# Changes to a minibinder against a halobacterial HxlR family transcriptional regulator

Target sequence: MGMTDSIHNAEKTEASTLVDSAEDKYLGVGEKRELFNLLGRAHTMEIIHVFVHDPGPWRFNELREVLDVSQNTLSARLSELLEANLLTRQSYDEIPPRVEYRATEKLTDLRPMFQHLSEWAEQYNH

Starting binder sequence: PSAKEMAEIAFSELYNFMARLSEAKKNGELSPEEEERMEKTGNQMFDRLLKLMKMAEEEAKAAAQ

This is the structural model for those sequences.
Amino acid sequence: MGMTDSIHNAEKTEASTLVDSAEDKYLGVGEKRELFNLLGRAHTMEIIHVFVHDPGPWRFNELREVLDVSQNTLSARLSELLEANLLTRQSYDEIPPRVEYRATEKLTDLRPMFQHLSEWAEQYNH
Amino acid sequence: PSAKEMAEIAFSELYNFMARLSEAKKNGELSPEEEERMEKTGNQMFDRLLKLMKMAEEEAKAAAQ
Repeated sequence: MGMTDSIHNAEKTEASTLVDSAEDKYLGVGEKRELFNLLGRAHTMEIIHVFVHDPGPWRFNELREVLDVSQNTLSARLSELLEANLLTRQSYDEIPPRVEYRATEKLTDLRPMFQHLSEWAEQYNH
Repeated sequence: PSAKEMAEIAFSELYNFMARLSEAKKNGELSPEEEERMEKTGNQMFDRLLKLMKMAEEEAKAAAQ
């Protein structure tokens, strides 16, 4: 390996190291593929857009009103976003129980990416 | 590979890059010049992802005909 190869490898290693360590912190390979597929499902990007602008707390019916989405669809999307660790759900002991949804640190750390994707999705649908 | 498979890979690359960039910014690890260069790279990766997603949609539409 010559001096030229060492220079190219150093530059490649710097970029490659930056990319590799992020994978250890947030999502594995299969999880990223599942997230990509979730983002393509109906209303997912609209919900993310809401939480990018206002991380919460949000109640279910407040989300339904803002999004104009059926209860069954919203429930399914929220469950999927909870499983992806983009949202968290908190239930409080009240009568009736109060349930709130909030953006996680994972979503807010990646806000530039999610904001850009949600804005693109909005343009595509309009 | 299909445009959809290429889009999945491009998304994975963008996700990893943006997560790393966010961490480096939080830790104060980037000079202003490095930050600008990384943001330009992120924009280029995003543009590639959008192009592949559009191609995947067109391929899916054509296959449905």

The site on this HxlR family regulator from Halobacteria was mostly helical. Its hydrophobic surface included target Leu35, Phe36, Leu39, Leu110, Met113, Leu117 and Trp120, accompanied by the charged Lys25, Lys32, Arg33, Glu105 and Asp109. The 65-residue binder made most of its contacts through helix 1, while helix 2 lay against target Phe36, His116, Leu117, Trp120 and Tyr124. All structures and outcomes here were computed, and none was measured in an experiment.

Round 1. E8D/S12A/N16H made the starting design far less likely to bind, by the model. In binder helix 1, Glu8 had formed a salt bridge with target Arg33 and rested on Phe36, while Ser12 and Asn16 had touched target Lys32, the latter through a hydrogen bond. The variant could not be placed reliably. A shorter acid and altered partners for Lys32 may have disrupted this polar patch.

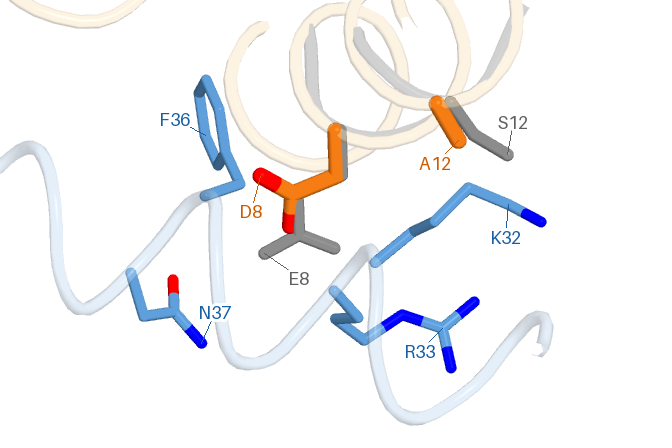
E8D and S12A on the earlier pose near target Lys32, Arg33 and Phe36, with old side chains gray, new ones orange and target residues blue. Dashes in these pictures mark polar contacts in a single prediction; the discussion ignores those that don't recur across predictions.

Round 2. Y15M was computed to be unfavorable. Binder Tyr15, on helix 1, had nestled among target Leu27, Lys32, Leu35, Leu110 and Met113, and with methionine the binding mode became uncertain. A thin, flexible chain probably could not fill the space as the ring had.

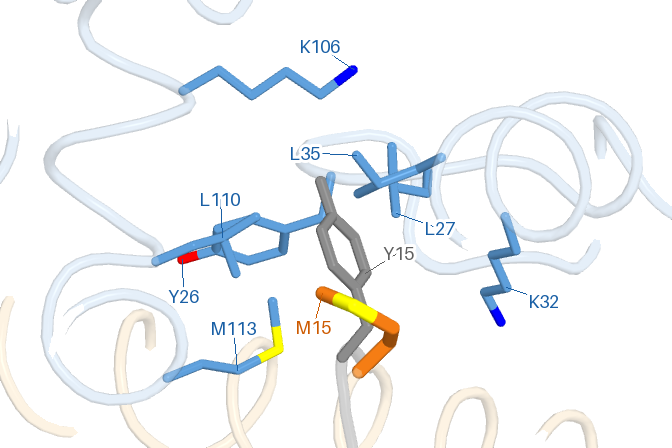
Y15M among target Leu27, Lys32, Leu35, Leu110 and Met113.

Round 3. L14P/F46I was expected to give a much weaker binder. Binder Leu14 had contacted target Met113, and Phe46 on binder helix 2 had covered target His116 and Leu117. No dependable complex emerged. Proline tends to break helices and isoleucine lacks a broad aromatic face, so either change could have been responsible.

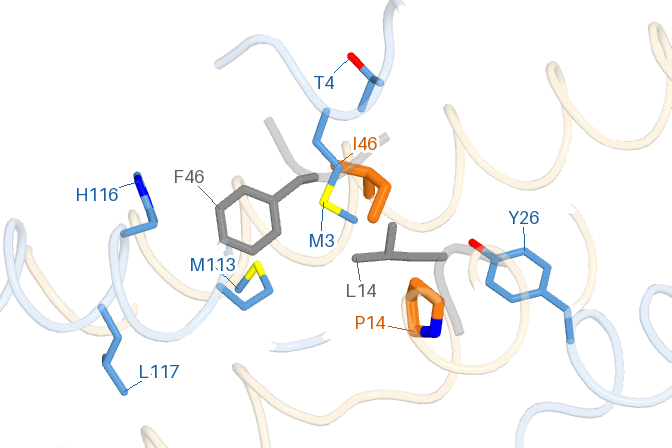
L14P and F46I with target Met113, His116 and Leu117.

Round 4. F11V/M53W was computed to be strongly unfavorable. Binder Phe11 had sat against target Leu35, Phe36, Leu39 and Met113, and binder Met53 had spanned target Phe36 and Trp120. The new contacts could not be established. Valine may have left a cavity, or tryptophan may have crowded its aromatic neighbors.

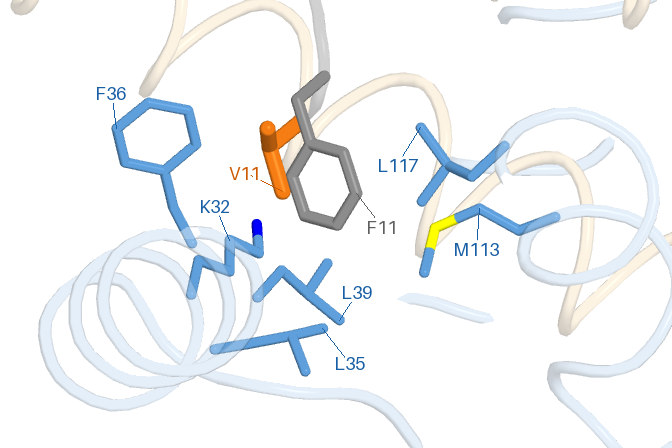
F11V beside target Leu35, Phe36, Leu39 and Met113.

Round 5. With F11Y/N16V/F17V, the design was much less likely to bind, by the model, and had no convincing placement. The changes added a hydroxyl to binder Phe11 in its nonpolar setting, removed the amide that bonded to target Lys32, and shrank binder Phe17, which had only grazed target Leu18 and Val19. Two valines might also have destabilized helix 1.

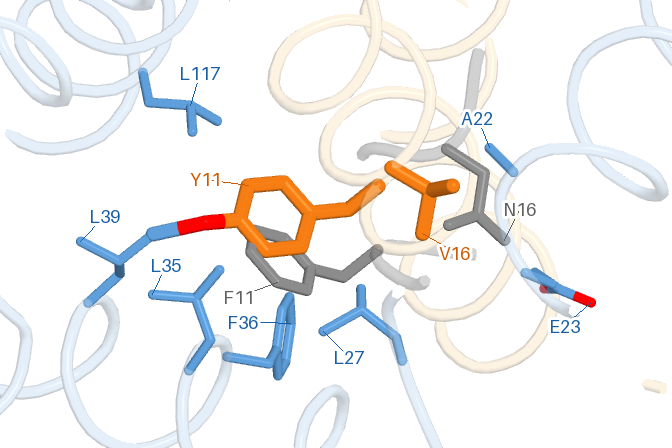
F11Y and N16V with target Leu27, Leu35, Phe36 and Leu39.

Round 6. Y15W was expected to yield a weaker binder. The contacts of binder Tyr15 with target Leu35, Leu110 and their neighbors gave way to an uncertain arrangement. Since both methionine and a larger ring fell short, this pocket appeared to select for shape as well as hydrophobicity.

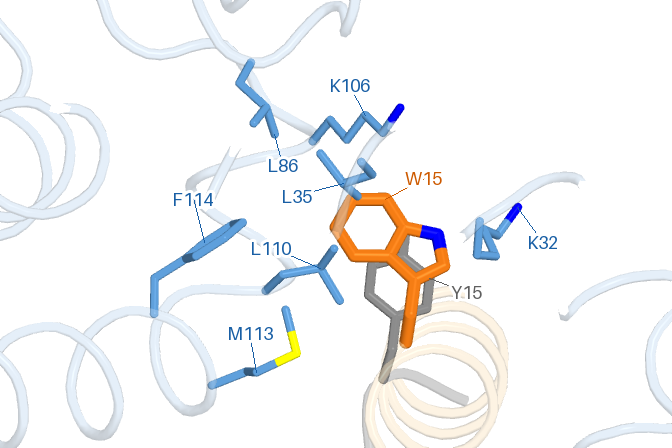
Y15W with target Lys32, Leu35, Leu110 and Met113.

Round 7. E23Y was computed to be roughly neutral and was not kept. Binder Glu23, late in helix 1, had formed a salt bridge with target Lys25, whereas tyrosine only brushed target Ser21, Glu23 and Tyr26. The charge pair apparently contributed little, or the light new contacts made up for it.

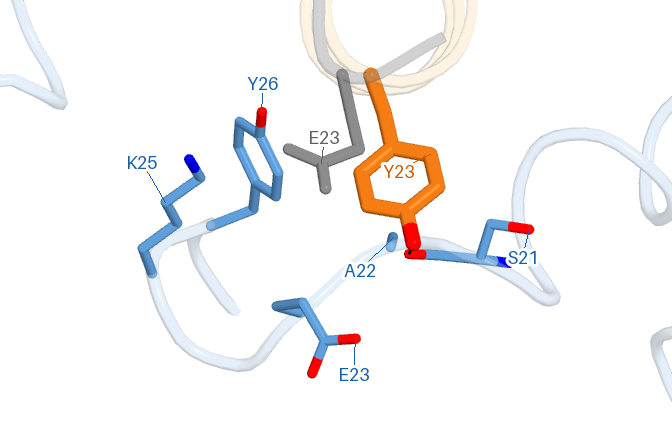
E23Y near target Ser21, Glu23, Lys25 and Tyr26.

Round 8. Y15E/R20L/E57R left the design far less likely to bind, by the model. Binder Tyr15 had filled its pocket, Arg20 had leaned on target Leu18, and binder Glu57 had hydrogen-bonded to target Tyr124. No trustworthy pose remained. Burying a carboxylate among leucines was a plausible cost, although it was not tested alone.

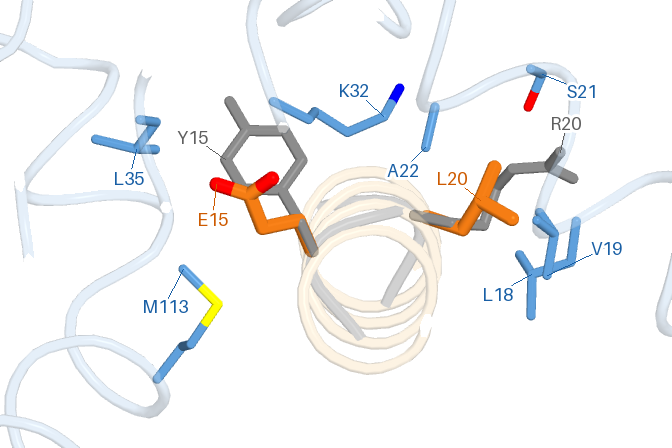
Y15E and R20L on the earlier pose, with target Leu18, Lys32, Leu35 and Met113.

Round 9. L49I was computed to be unfavorable. Binder Leu49, on helix 2, had made only glancing contact with target Phe36 and Leu117, yet the isoleucine variant could not be positioned with confidence. The contacts did not explain this result.

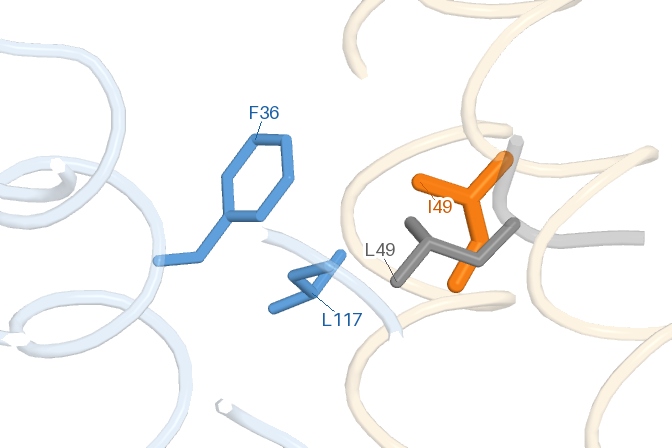
L49I beside target Phe36 and Leu117.

Round 10. L14Y was expected to give a stronger binder, and this variant replaced the start as the best design so far. Binder Tyr14 retained leucine's contact with target Met113 and added a hydrogen bond to target His116. A ring with a polar tip seemed to suit this pair of neighbors. The gain came even though binder Phe11 lost touch with target Met113 and binder Lys26 approached the like charge of target Lys25.

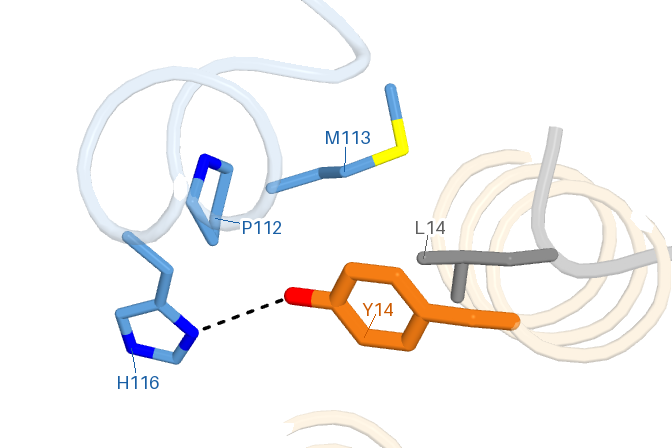
L14Y with target Pro112, Met113 and His116.

Round 11. R20L/E39W/L50M made the Tyr14 design less likely to bind, by the model. Binder Arg20 by now had no persistent partner, and leucine there only skimmed target Met3 and Tyr26. On helix 2, Trp39 reached target Pro112 where glutamate had held no contact, and binder Met50 lay on target Trp120 as leucine had. These contacts offered no clear cause, though methionine's flexibility may have carried a cost.

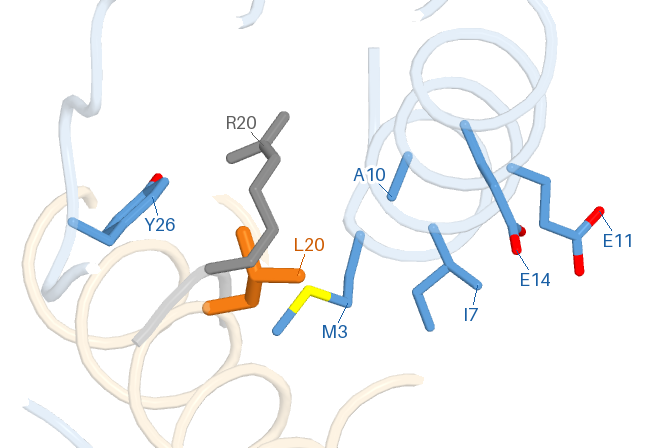
R20L with target Met3, Ile7 and Tyr26.

Round 12. N16D/R20L was computed to be favorable, and both changes were carried forward. The hydrogen bond from binder Asn16 to target Lys32 became a salt bridge from Asp16, and binder Tyr15 gained a hydrogen bond to the backbone of target Lys25. Binder position 20 had no lasting contact before or after. Charge pairing was the likelier explanation, but the two changes were not separated.

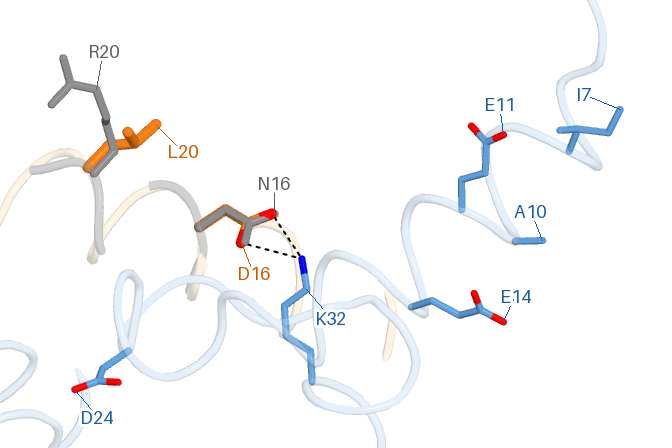
N16D and R20L with target Glu11, Glu14, Asp24 and Lys32.

Round 13. S22Q/E35D/N43L was expected to produce a far weaker binder. Binder Ser22 had hydrogen-bonded to the backbone of target Asp109, whereas glutamine lay against target Pro112. On helix 2, position 35 still had no partner and position 43 lost a faint contact with target His116. The binder shifted, losing the hydrogen bonds of its Tyr14 and Tyr15 and the contact of its Met18 with target Pro112. Glutamine may have been too long for the close approach that serine allowed.

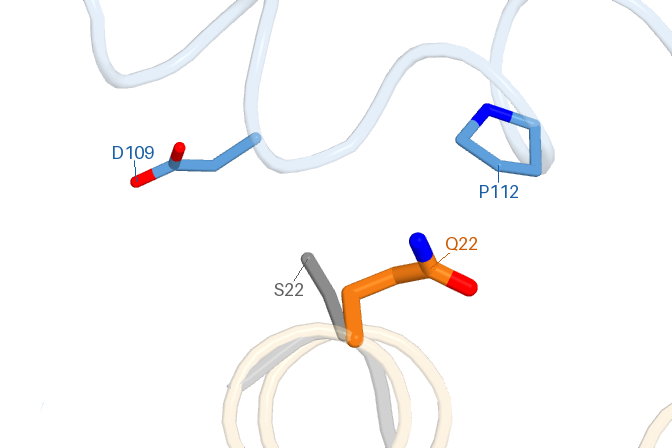
S22Q near target Asp109 and Pro112, with the old binder laid onto the new pose.

Round 14. Y14L, a return to the starting residue, was computed to be highly unfavorable. It removed the ring that lay on target Met113 and the hydroxyl that bonded to target His116, and the complex became uncertain. This supported the value of binder Tyr14, although the contacts did not show why leucine had allowed a defined pose at the start but not here.

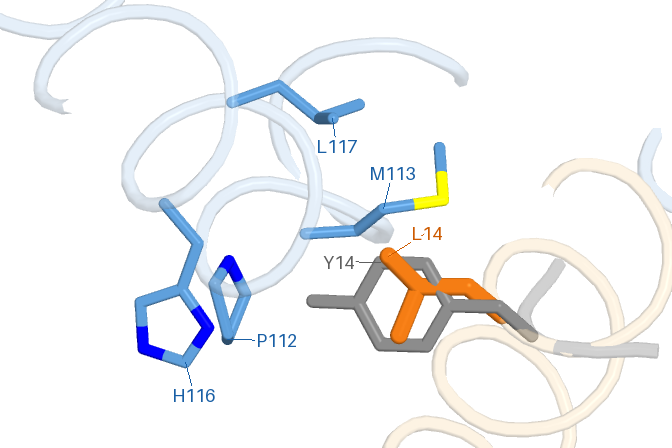
Y14L on the earlier pose, with target Pro112, Met113, His116 and Leu117.

Round 15. S12D/Y14L/Y15L made binding far less likely, by the model, and left no reliable pose. Binder Ser12 had hydrogen-bonded to target Lys32, and the two tyrosines had combined hydrophobic packing with bonds to target His116 and the Lys25 backbone. Because Y14L alone had been very costly, little could be inferred about the other two changes.

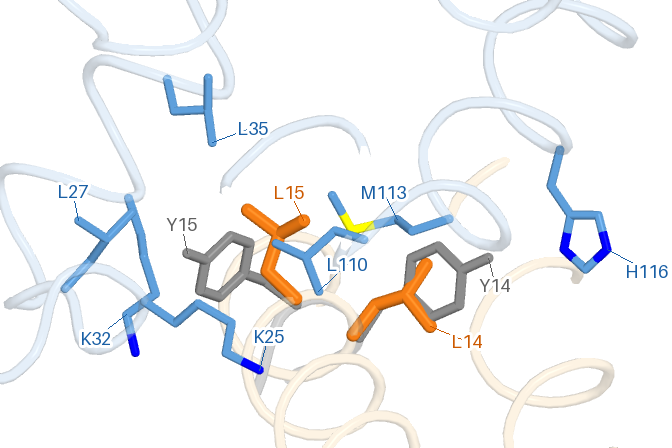
Y14L and Y15L on the earlier pose, with target Lys25, Leu35, Met113 and His116.

Round 16. K4R/G42D/N43L made the design more likely to bind, by the model, and all three changes were kept. Early in helix 1, Arg4 preserved lysine's hydrogen bond to target Asn37 and also lay against target Phe36. On helix 2, Asp42 hydrogen-bonded to target His116 where glycine had had no partner, while Leu43, like asparagine, only grazed that histidine. Either new contact could have supplied the gain.

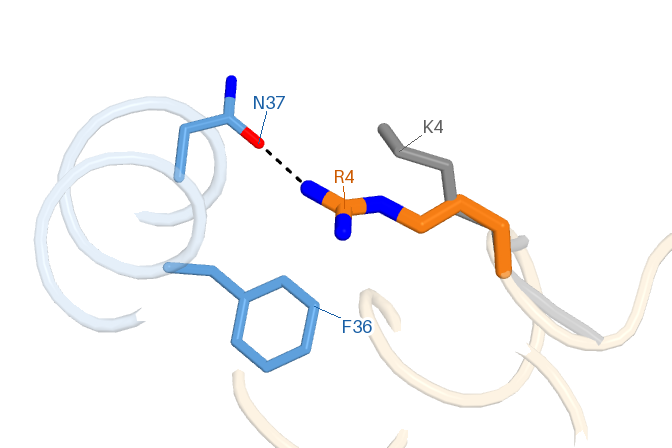
K4R beside target Phe36 and Asn37, with the old binder laid onto the new pose.

Round 17. L20E/L50M was computed to be unfavorable. In the best design so far, binder Leu20 had settled against target Leu18, and glutamate gave up that contact. Binder Met50 stayed on target Trp120, which binder Phe46 now also reached. The lost nonpolar contact may have mattered, as may methionine, which had also featured in the setback of round 11.

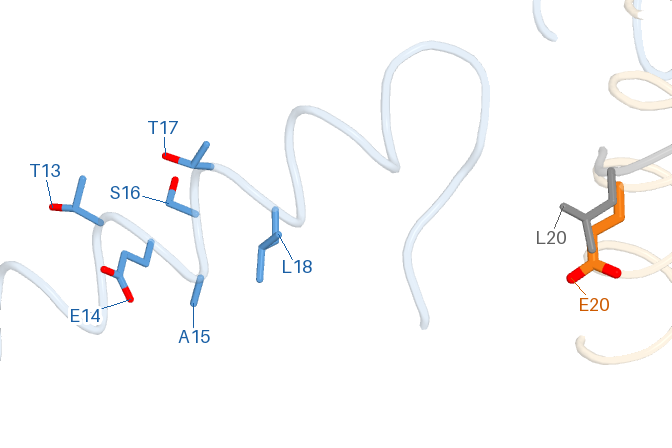
L20E near target Glu14, Ala15 and Leu18.

Round 18. L20N/L50Y was expected to give a weaker binder. Binder Asn20 lost leucine's contact with target Leu18, while Tyr50 kept target Trp120 and extended to Tyr124. The binder moved, and its Glu23 lost the salt bridge with target Lys25. The bulkier ring may have displaced it, or the polar residue at position 20 may have loosened its hold.

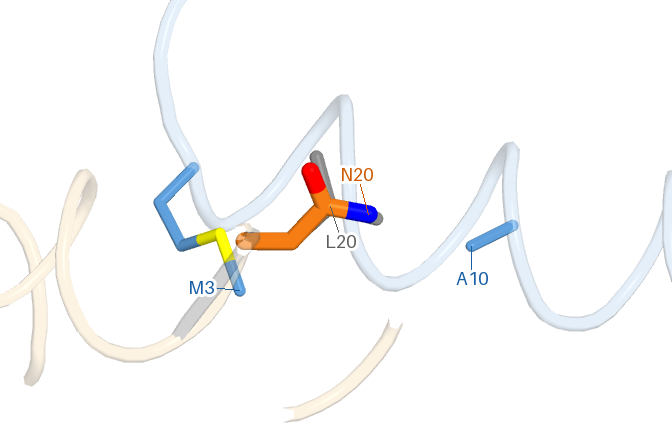
L20N with target Met3 and Ala10, the old binder laid onto the new pose.

The best design overall came from round 16 and carried K4R/L14Y/N16D/R20L/G42D/N43L. It was expected to be a much stronger binder than the start, and its interface was predicted with confidence.

Final binder sequence: PSAREMAEIAFSEYYDFMALLSEAKKNGELSPEEEERMEKTDLQMFDRLLKLMKMAEEEAKAAAQ

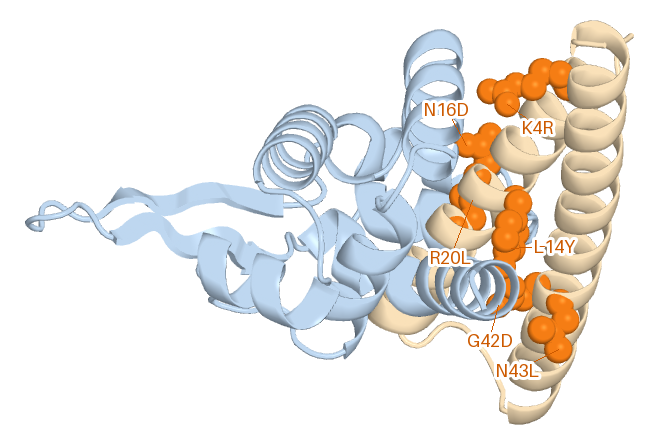
The final complex, with the target pale blue, the binder pale orange and side chains that differ from the start as orange spheres.

For this target, the predictions favored an aromatic core on binder helix 1: Phe11 against target Leu35, Phe36 and Leu39, Tyr14 on target Met113, and Tyr15 in the pocket around target Leu27, Leu35 and Leu110, bonded to the Lys25 backbone. Single changes supported both tyrosines, whereas Phe11 was changed only in combinations. Hydrophobic binder residues extended this core, with Leu20 on target Leu18, Phe46 on target His116 and Leu117, and Leu50 and Met53 on target Trp120.

Around the core, the favored design matched the target's polar groups. Binder Arg4 met target Asn37, Asp16 paired with target Lys32, and the small Ser22 reached the backbone of target Asp109. Binder Asp42, rather than Tyr14, held the final hydrogen bond to target His116. These preferences came from grouped changes and were less certain, while binder position 23 tolerated tyrosine.

The predictions argued against replacing either tyrosine or putting isoleucine at binder position 49. More tentatively, they disfavored proline in helix 1, smaller side chains at 11 and 46, a longer one at 22, and exchanging the leucines at 20 and 50 together.